Engineer: What is the target?

Analyst: ATP synthase subunit delta from a Saprospiraceae bacterium. The site is mostly helical, with both hydrophobic and charged patches.

Engineer: The target sequence is MSVTKLASRYAKSLLDLSQEQGVTEEVLSDVNGFQQMLENRDFKLLIDSPIINASKKSKIFKALFDGKVNKLTYAFFNIVLNKGREAYLPYIANEFVNQYRDLRGITTVKITMASQLSDDSLDAIKKKILDSNISANSLEVTTEIDPSIIGGYIVEIGDKLYDSSVLYQMNKLKKEFSTDLYEKTY

The starting antibody Fv, numbered sequentially along each chain, is VH: QVQLVQSGAEVKKPGSSVKVSCKASGGTFSNYTISWVRQAPGQGLEWMGRILILYGLINYAQKFQGRVTITADKSTSTAYMELSSLRSEDTAVYYCARRKYYDLDDLDYLESDVWGQGTAVTVSS VL: DIQMTQSPSSLSASVGDRVTITCRASQSISNYFSWYQQKPGKAPKLLIYAAKDLASGVPSRFSGSGSGTDFTLTITSLQPEDFATYYCQQRLGGSWTFGQGTKVEIK

Predicted structure:
Amino acid sequence: MSVTKLASRYAKSLLDLSQEQGVTEEVLSDVNGFQQMLENRDFKLLIDSPIINASKKSKIFKALFDGKVNKLTYAFFNIVLNKGREAYLPYIANEFVNQYRDLRGITTVKITMASQLSDDSLDAIKKKILDSNISANSLEVTTEIDPSIIGGYIVEIGDKLYDSSVLYQMNKLKKEFSTDLYEKTY
Amino acid sequence: QVQLVQSGAEVKKPGSSVKVSCKASGGTFSNYTISWVRQAPGQGLEWMGRILILYGLINYAQKFQGRVTITADKSTSTAYMELSSLRSEDTAVYYCARRKYYDLDDLDYLESDVWGQGTAVTVSS
Amino acid sequence: DIQMTQSPSSLSASVGDRVTITCRASQSISNYFSWYQQKPGKAPKLLIYAAKDLASGVPSRFSGSGSGTDFTLTITSLQPEDFATYYCQQRLGGSWTFGQGTKVEIK
Repeated sequence: MSVTKLASRYAKSLLDLSQEQGVTEEVLSDVNGFQQMLENRDFKLLIDSPIINASKKSKIFKALFDGKVNKLTYAFFNIVLNKGREAYLPYIANEFVNQYRDLRGITTVKITMASQLSDDSLDAIKKKILDSNISANSLEVTTEIDPSIIGGYIVEIGDKLYDSSVLYQMNKLKKEFSTDLYEKTY
Repeated sequence: QVQLVQSGAEVKKPGSSVKVSCKASGGTFSNYTISWVRQAPGQGLEWMGRILILYGLINYAQKFQGRVTITADKSTSTAYMELSSLRSEDTAVYYCARRKYYDLDDLDYLESDVWGQGTAVTVSS
Repeated sequence: DIQMTQSPSSLSASVGDRVTITCRASQSISNYFSWYQQKPGKAPKLLIYAAKDLASGVPSRFSGSGSGTDFTLTITSLQPEDFATYYCQQRLGGSWTFGQGTKVEIK
């Protein structure tokens, strides 16, 4: 079984239990907090270490999480740790957030811009995406500045990409000039 | 094959307590979610609470909060429901049920339903 | 608490009839919803979980539909063994409530 399938099953179990317990938003907050902790190199190395014994990892998890996260979250972390599967926790956390978004109809959107757009311009783009019926209910938007696209913007929605950059148009024109050469090389 | 066998019928006086047992056989008891449901004569089903044994987490219906205690003993594979301060309105058949098979090690994840035979509790003076 | 309202409270039907029972939640419960069958003197039996999924060993004449607040149990060709009381249950949040039940009687 792949890491992705195993992580998906653990995440599904946590999401369903959190829904059945009525604590989904608290567990989501705890999972997001766990993801932020993974940005710390020492914590990530602790998670991945095959040398640090389970007893020591358990004491560290207790100090970090006991009384600081929801009881369901802490119990779940301990179950995973006791099975020696804590190295999967980063993948489980990512899957939990993805499955939560699917449950709530939240569509993730990444907007890459050549230069920072105004808040009004970003709101117009967001409205356009919502009006297109690509999104179910709401958007979770991240933005990025990349001057190498020269102008315009790129919108990534899930696994789909809508490139309205100047760089794309220039490359499209270059490819059209190269069509005869490209066909001959086939 | 999972089976849930409950303790026998009881007759109780008002103000007393009753503790109903639910012994599981088959499967891995620590992976069970055990719910307690009662049914008064001629009435519908009423959910009382549940225990998520693997997580050690317990929830009670608001109506029974303060009067019901749900526990589990992993060494005997037995869940318990104790209802205190009994009234005549507590006369019912009490069921234990495993609603969801929960096993993180098993790739074959099934929603299944196993019920005990029921325990009749009569509260009369 | 999320309230579950079944309709009708009872119905009379003949063998071979198509039967429809509805259940409405007081708020959205997504698909955290189940249908049960109970015969007199017996424990309830799970028919449908996750609103639409047949439990193990349940005949294909049973089907569930709905999401959110409105749910339907359908029996496409009623059999003699289907005369029973049917309950819906929601499983969202810390308190899992049942509907009041629908009794299906032989006409």

Analyst: All structures and binding effects here are computed, not measured, and may be mistaken.

Engineer: Take heavy-chain N59→E + L107→Y + light-chain G94→H. L107 holds target M1 and R9, N59 grazes Q21, and G94 grazes E20 through G22. Does this undermine binding?

Analyst: Yes, severely, the prediction says. No reliable pose emerges, so no single substitution can be blamed.

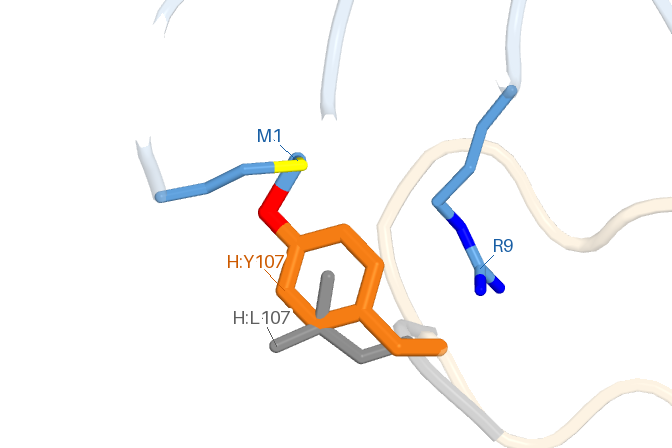
Heavy-chain L107→Y near target M1 and R9, with the old side chain gray, the new orange and the target blue. The close-ups each come from a single predicted structure, whose polar contacts are dashed; some don't hold up in repeat predictions, and the text doesn't count them.

Engineer: Heavy-chain D105 forms salt bridges with target K83 and R85; light-chain Y32 hydrogen-bonds to D16. With D105→M + Y32→H, is binding tightened or loosened?

Analyst: Greatly loosened in the model, with no dependable pose. Removing the charge beside that basic pair may contribute.

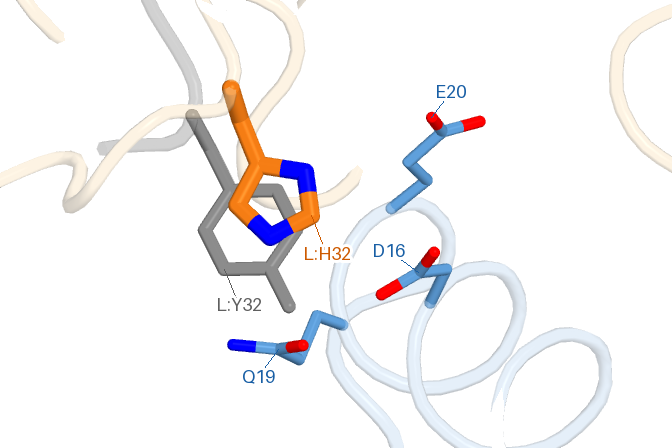
Light-chain Y32→H near target D16, Q19 and E20.

Engineer: Heavy-chain L57 rests on target K71 and L72; light-chain G93 bonds to Q19, backbone to backbone. Does L57→M + G93→S bind more tightly?

Analyst: No, just as tightly, by prediction. Serine keeps the backbone bond. Methionine leaves K71 and L72, but a new backbone bond from light-chain G94 to target E20 may compensate.

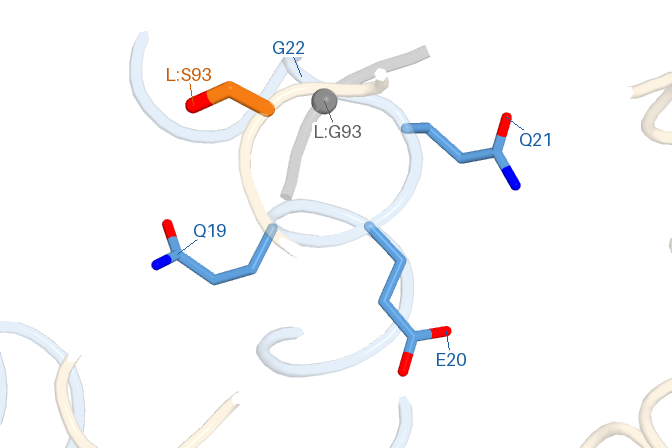
Light-chain G93→S near target Q19 through G22.

Engineer: Heavy-chain L54 meets target I79, and light-chain Y32 lies against D16, Q19 and E20. Does L54→F + Y32→F undermine the running best?

Analyst: Yes, predicted binding falls sharply. Without a trustworthy pose, the cause stays unclear.

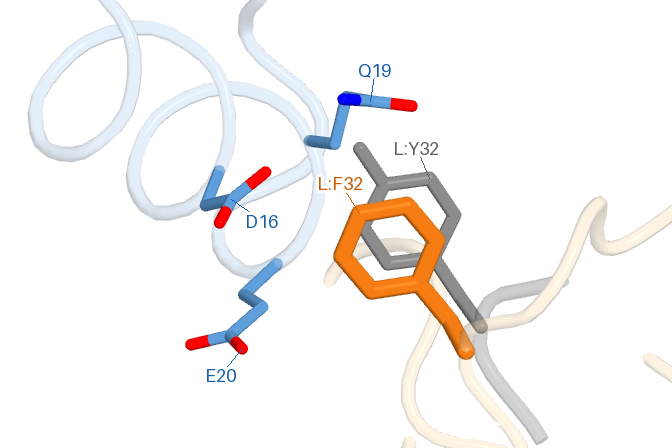
Light-chain Y32→F near target D16, Q19 and E20.

Engineer: Now heavy-chain L54→F + Y55→L. Beside L54's contact with target I79, Y55 covers L17, L72, A75, F76 and I79. Tightened or loosened?

Analyst: Seemingly neither, as modelled. F54 meets A75, while L55 keeps just L72 and A75. The contacts don't explain why thinner packing costs nothing.

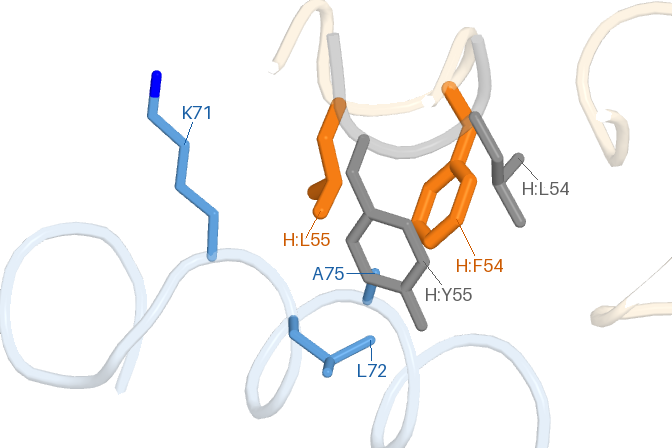
Heavy-chain L54→F + Y55→L near target K71, L72 and A75, with the old binder overlaid on the new pose.

Engineer: Heavy-chain Y102 touches target S13 and L17, and L104 touches Y10 and I79. Does Y102→R + L104→M bind more tightly?

Analyst: Yes, more tightly in the prediction, and it becomes the running best. R102 makes no lasting contact, but flexible M104 settles against Y10, S13 and F76. Heavy-chain D103 gains a salt bridge to target K83, and D105 a hydrogen bond to Y10, suggesting a better-seated loop.

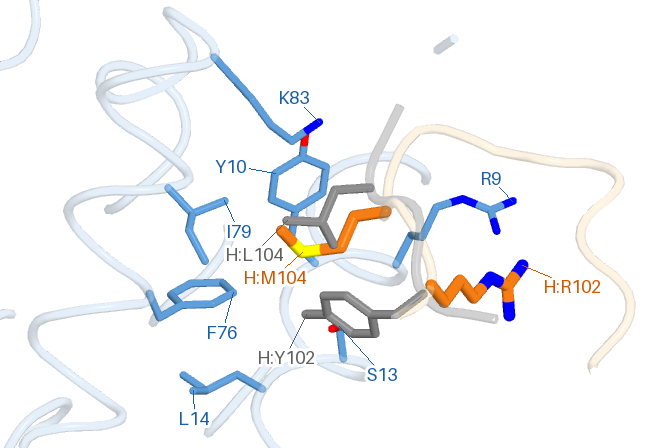
Heavy-chain Y102→R + L104→M near target Y10, S13 and F76.

Engineer: Light-chain R91 now only grazes target Q19 and E20, while L92 leans on Q19. Does R91→L + L92→F undermine that fit?

Analyst: No, it is predicted to build on it, and both carry forward. L91 skims E20, F92 stays on Q19, and light-chain G94 gains a backbone bond to E20. The ring may give glutamine a broader surface to lie on.

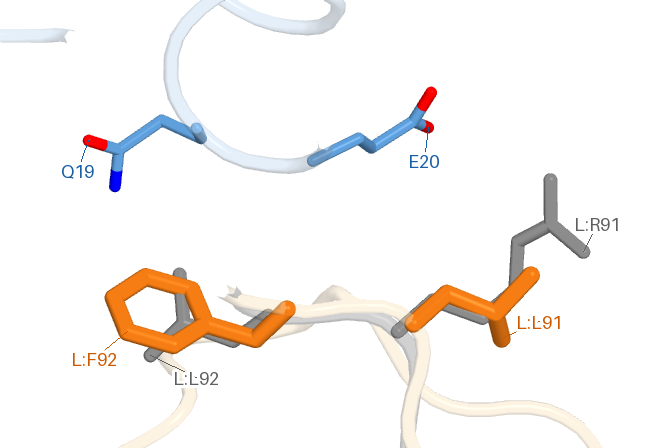
Light-chain R91→L + L92→F near target Q19 and E20.

Engineer: Next, heavy-chain Y101→I + D106→E + light-chain W96→F. Y101 hydrogen-bonds to target S13 and touches L17; D106 brushes R9; W96 lies against E20 and bonds to its backbone. Tightened or loosened?

Analyst: Tightened, by the look of the model, so all three stay. I101 and E106 make no steady contact. F96 still meets E20, which gains a salt bridge from heavy-chain R50. Perhaps the smaller ring makes room for that pairing.

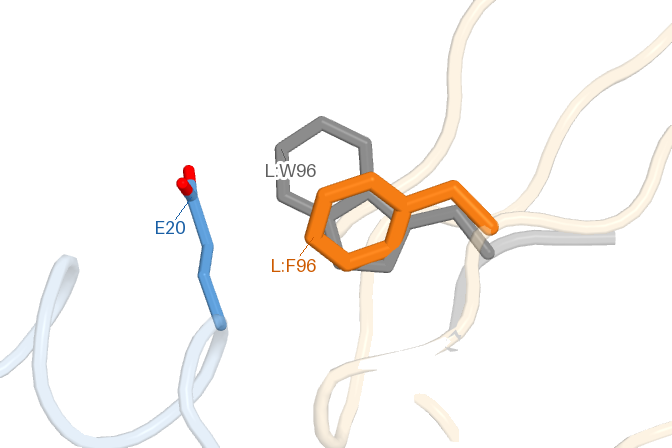
Light-chain W96→F near target E20.

Engineer: Heavy-chain R50 holds target E20 and Q21, light-chain F92 meets Q19, and G94 bonds to E20's backbone. Does R50→T + F92→S + G94→Q bind more tightly?

Analyst: No, far less tightly, by prediction. Q94 keeps the backbone bond and adds Q21, but T50 loses contact and S92 hardly reaches Q19. The missing salt bridge is a likely cost.

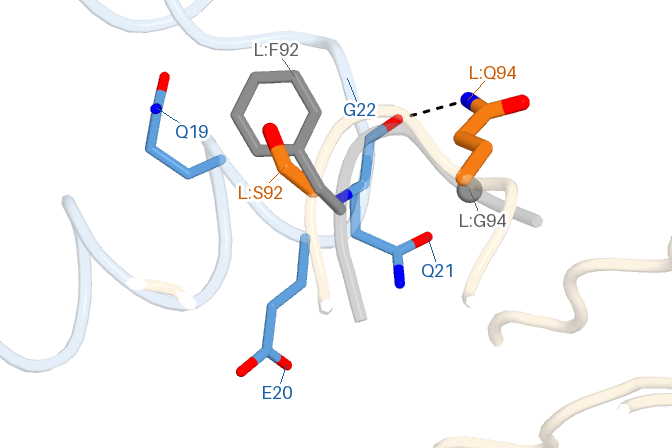
Light-chain F92→S + G94→Q near target Q19 through G22.

Engineer: Consider light-chain D53→N + L91→K + F96→W. D53 has no steady contact, L91 skims target E20, and F96 presses against it. Does this undermine the running best?

Analyst: Yes, modelled binding weakens. N53 stays clear and K91 only brushes Q19 and E20. W96 regains its bond and heavy-chain R99 pairs with E20, but light-chain G93 loses its backbone bond there. Crowding is possible.

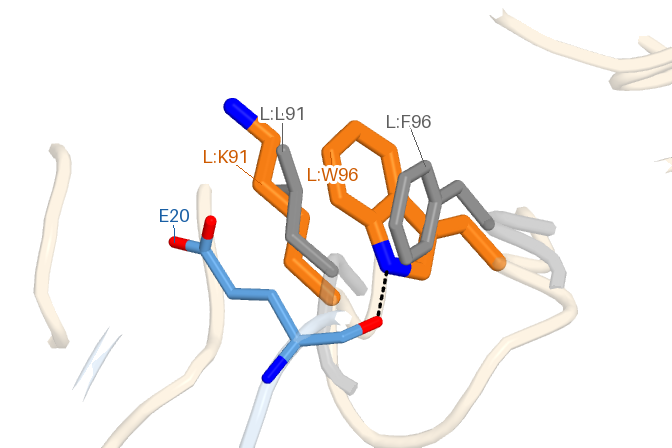
Light-chain L91→K + F96→W near target E20.

Engineer: Heavy-chain D103 pairs with target K83, and light-chain F92 rests on Q19. With D103→G + F92→N, is binding tightened or loosened?

Analyst: Loosened, the model suggests. G103's backbone bonds to R9 and N92 bonds to Q19, but these apparently cannot replace the salt bridge and ring packing.

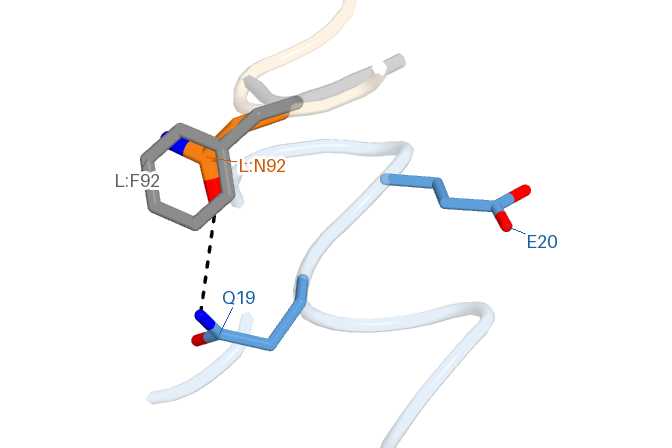
Light-chain F92→N near target Q19 and E20.

Engineer: Heavy-chain R50, light-chain L91 and light-chain G94 meet target E20 by salt bridge, faint contact and backbone bond, respectively. Does R50→V + L91→I + G94→P bind more tightly?

Analyst: No, predicted binding is much weaker. V50 has no charge to offer, I91 grazes Q19, and P94, lacking a backbone NH, loses contact. Heavy-chain L54 and Y55 also shed hydrophobic contacts, suggesting the disturbance spreads.

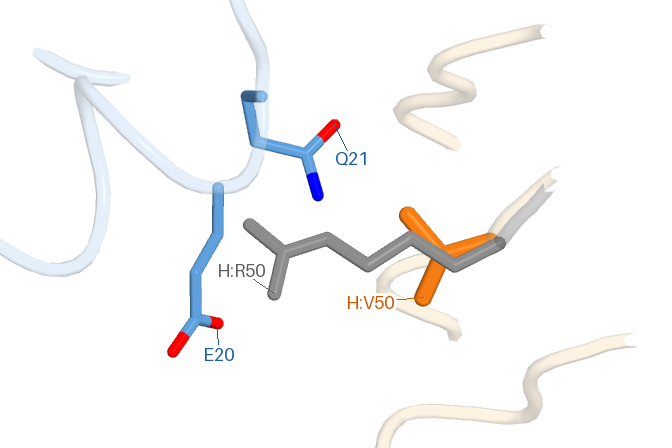
Heavy-chain R50→V near target E20 and Q21, with the old binder overlaid on the new pose.

Engineer: Light-chain F92 meets target Q19, and G93 bonds to the backbone of Q19 and E20. Does F92→Y + G93→N undermine that?

Analyst: No, it keeps pace in the prediction, without displacing the running best. Those contacts all persist, probably because tyrosine keeps the ring and asparagine offers the same backbone groups.

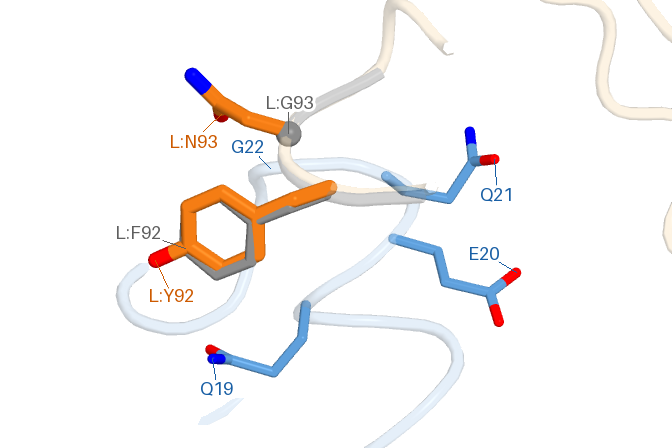
Light-chain F92→Y + G93→N near target Q19 through G22.

Engineer: Heavy-chain D105 engages target Y10, K83 and R85; light-chain G94 bonds to E20's backbone. With D105→A + G94→P, tightened or loosened?

Analyst: Greatly loosened, as computed. Both new residues only graze the target, and heavy-chain D103 loses K83 too. Disrupting two separate polar anchors probably explains it.

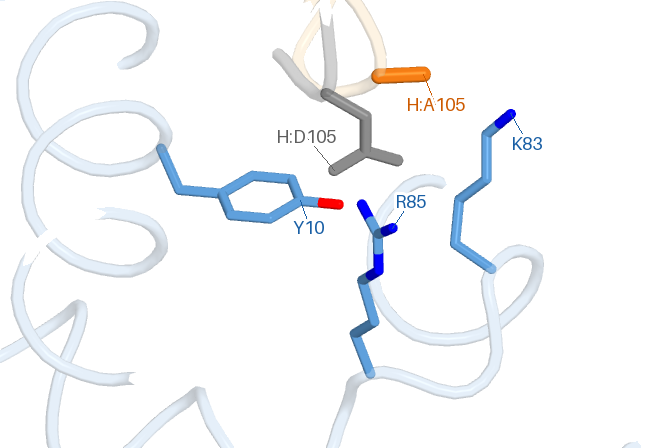
Heavy-chain D105→A near target Y10, K83 and R85.

Engineer: Light-chain Y32 hydrogen-bonds to target D16 and touches Q19, while G93 holds the backbone of Q19 and E20. Does Y32→F + G93→R bind more tightly?

Analyst: No, about as tightly, by prediction. F32 lies against D16, Q19 and E20; R93 keeps the backbone bonds and reaches G22. The hydroxyl seems dispensable here, although the earlier candidate with Y32→F fares poorly.

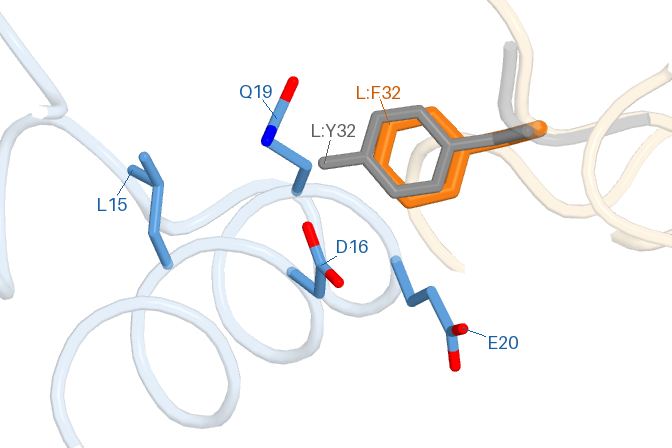
Light-chain Y32→F near target L15, D16, Q19 and E20.

Engineer: Heavy-chain L57 touches target Q21, K71 and L72, and light-chain Y32 touches D16 and Q19. Does L57→F + Y32→W undermine the running best?

Analyst: Yes, heavily, in the model. F57 keeps its partners and W32 bonds to Q19, but the D16 hydrogen bond goes, light-chain F92 loses Q19, and heavy-chain N59 loses Q21. The added bulk may displace neighbours.

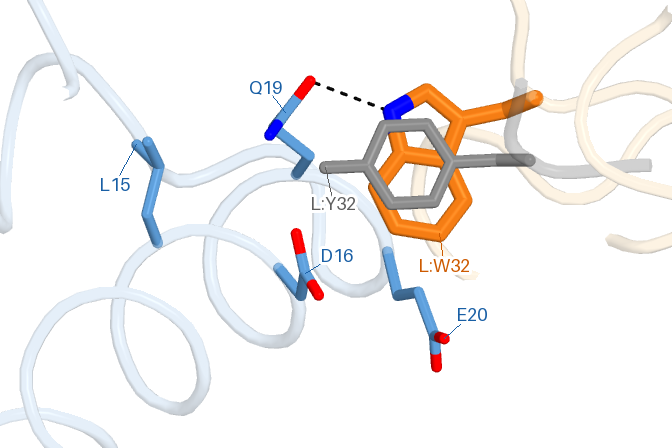
Light-chain Y32→W near target L15, D16, Q19 and E20.

Engineer: Light-chain L91 skims target E20, and G93 bonds to the backbone of Q19 and E20. With L91→Y + G93→Q, tightened or loosened?

Analyst: Seemingly neither, by prediction. Q93 keeps those bonds and touches G22. Y91 gains packing on E20 as light-chain F96 loses it, perhaps an even trade.

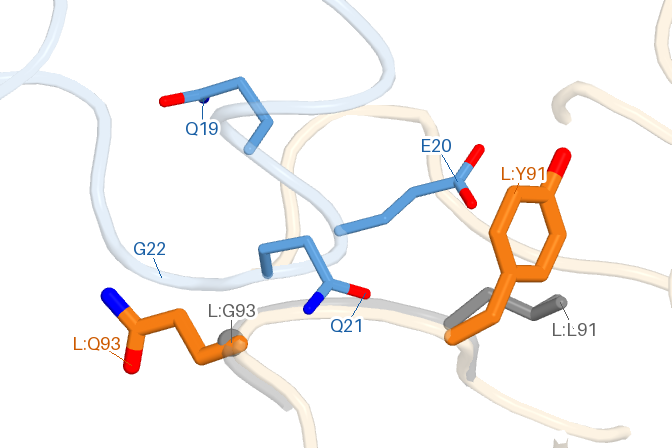
Light-chain L91→Y + G93→Q near target Q19 through G22.

Engineer: Which design is best overall?

Analyst: The one with heavy-chain Y101→I + Y102→R + L104→M + D106→E and light-chain R91→L + L92→F + W96→F. It is predicted to bind far better than the start, with a confidently modelled interface.

Its sequence is VH: QVQLVQSGAEVKKPGSSVKVSCKASGGTFSNYTISWVRQAPGQGLEWMGRILILYGLINYAQKFQGRVTITADKSTSTAYMELSSLRSEDTAVYYCARRKIRDMDELDYLESDVWGQGTAVTVSS VL: DIQMTQSPSSLSASVGDRVTITCRASQSISNYFSWYQQKPGKAPKLLIYAAKDLASGVPSRFSGSGSGTDFTLTITSLQPEDFATYYCQQLFGGSFTFGQGTKVEIK

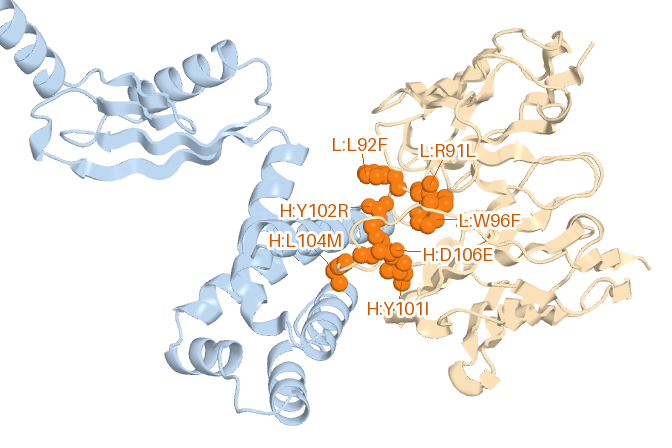
The final complex, with the target pale blue, the binder pale orange and changed side chains as orange spheres.

Engineer: What does this target want from a binder?

Analyst: The predictions favor charged anchors flanking hydrophobic packing. On the heavy chain, that means R50 for target E20 and Q21, acidic D103 and D105 for the K83 and R85 patch, and flexible M104 against Y10 and F76. Heavy-chain L54, Y55 and L57 cover the surface around target L72 and I79, with some latitude.

On the light chain, they favor phenylalanine or tyrosine at 32 and 92 beside target Q19, phenylalanine at 96, and backbone bonds from 93 and 94 to Q19 and E20. Position 93 accepts varied side chains.

They disfavor removing the charged anchors, putting proline at light-chain 94, or enlarging heavy-chain 57 and light-chain 32 together. Every candidate combines substitutions, so each individual preference remains an inference.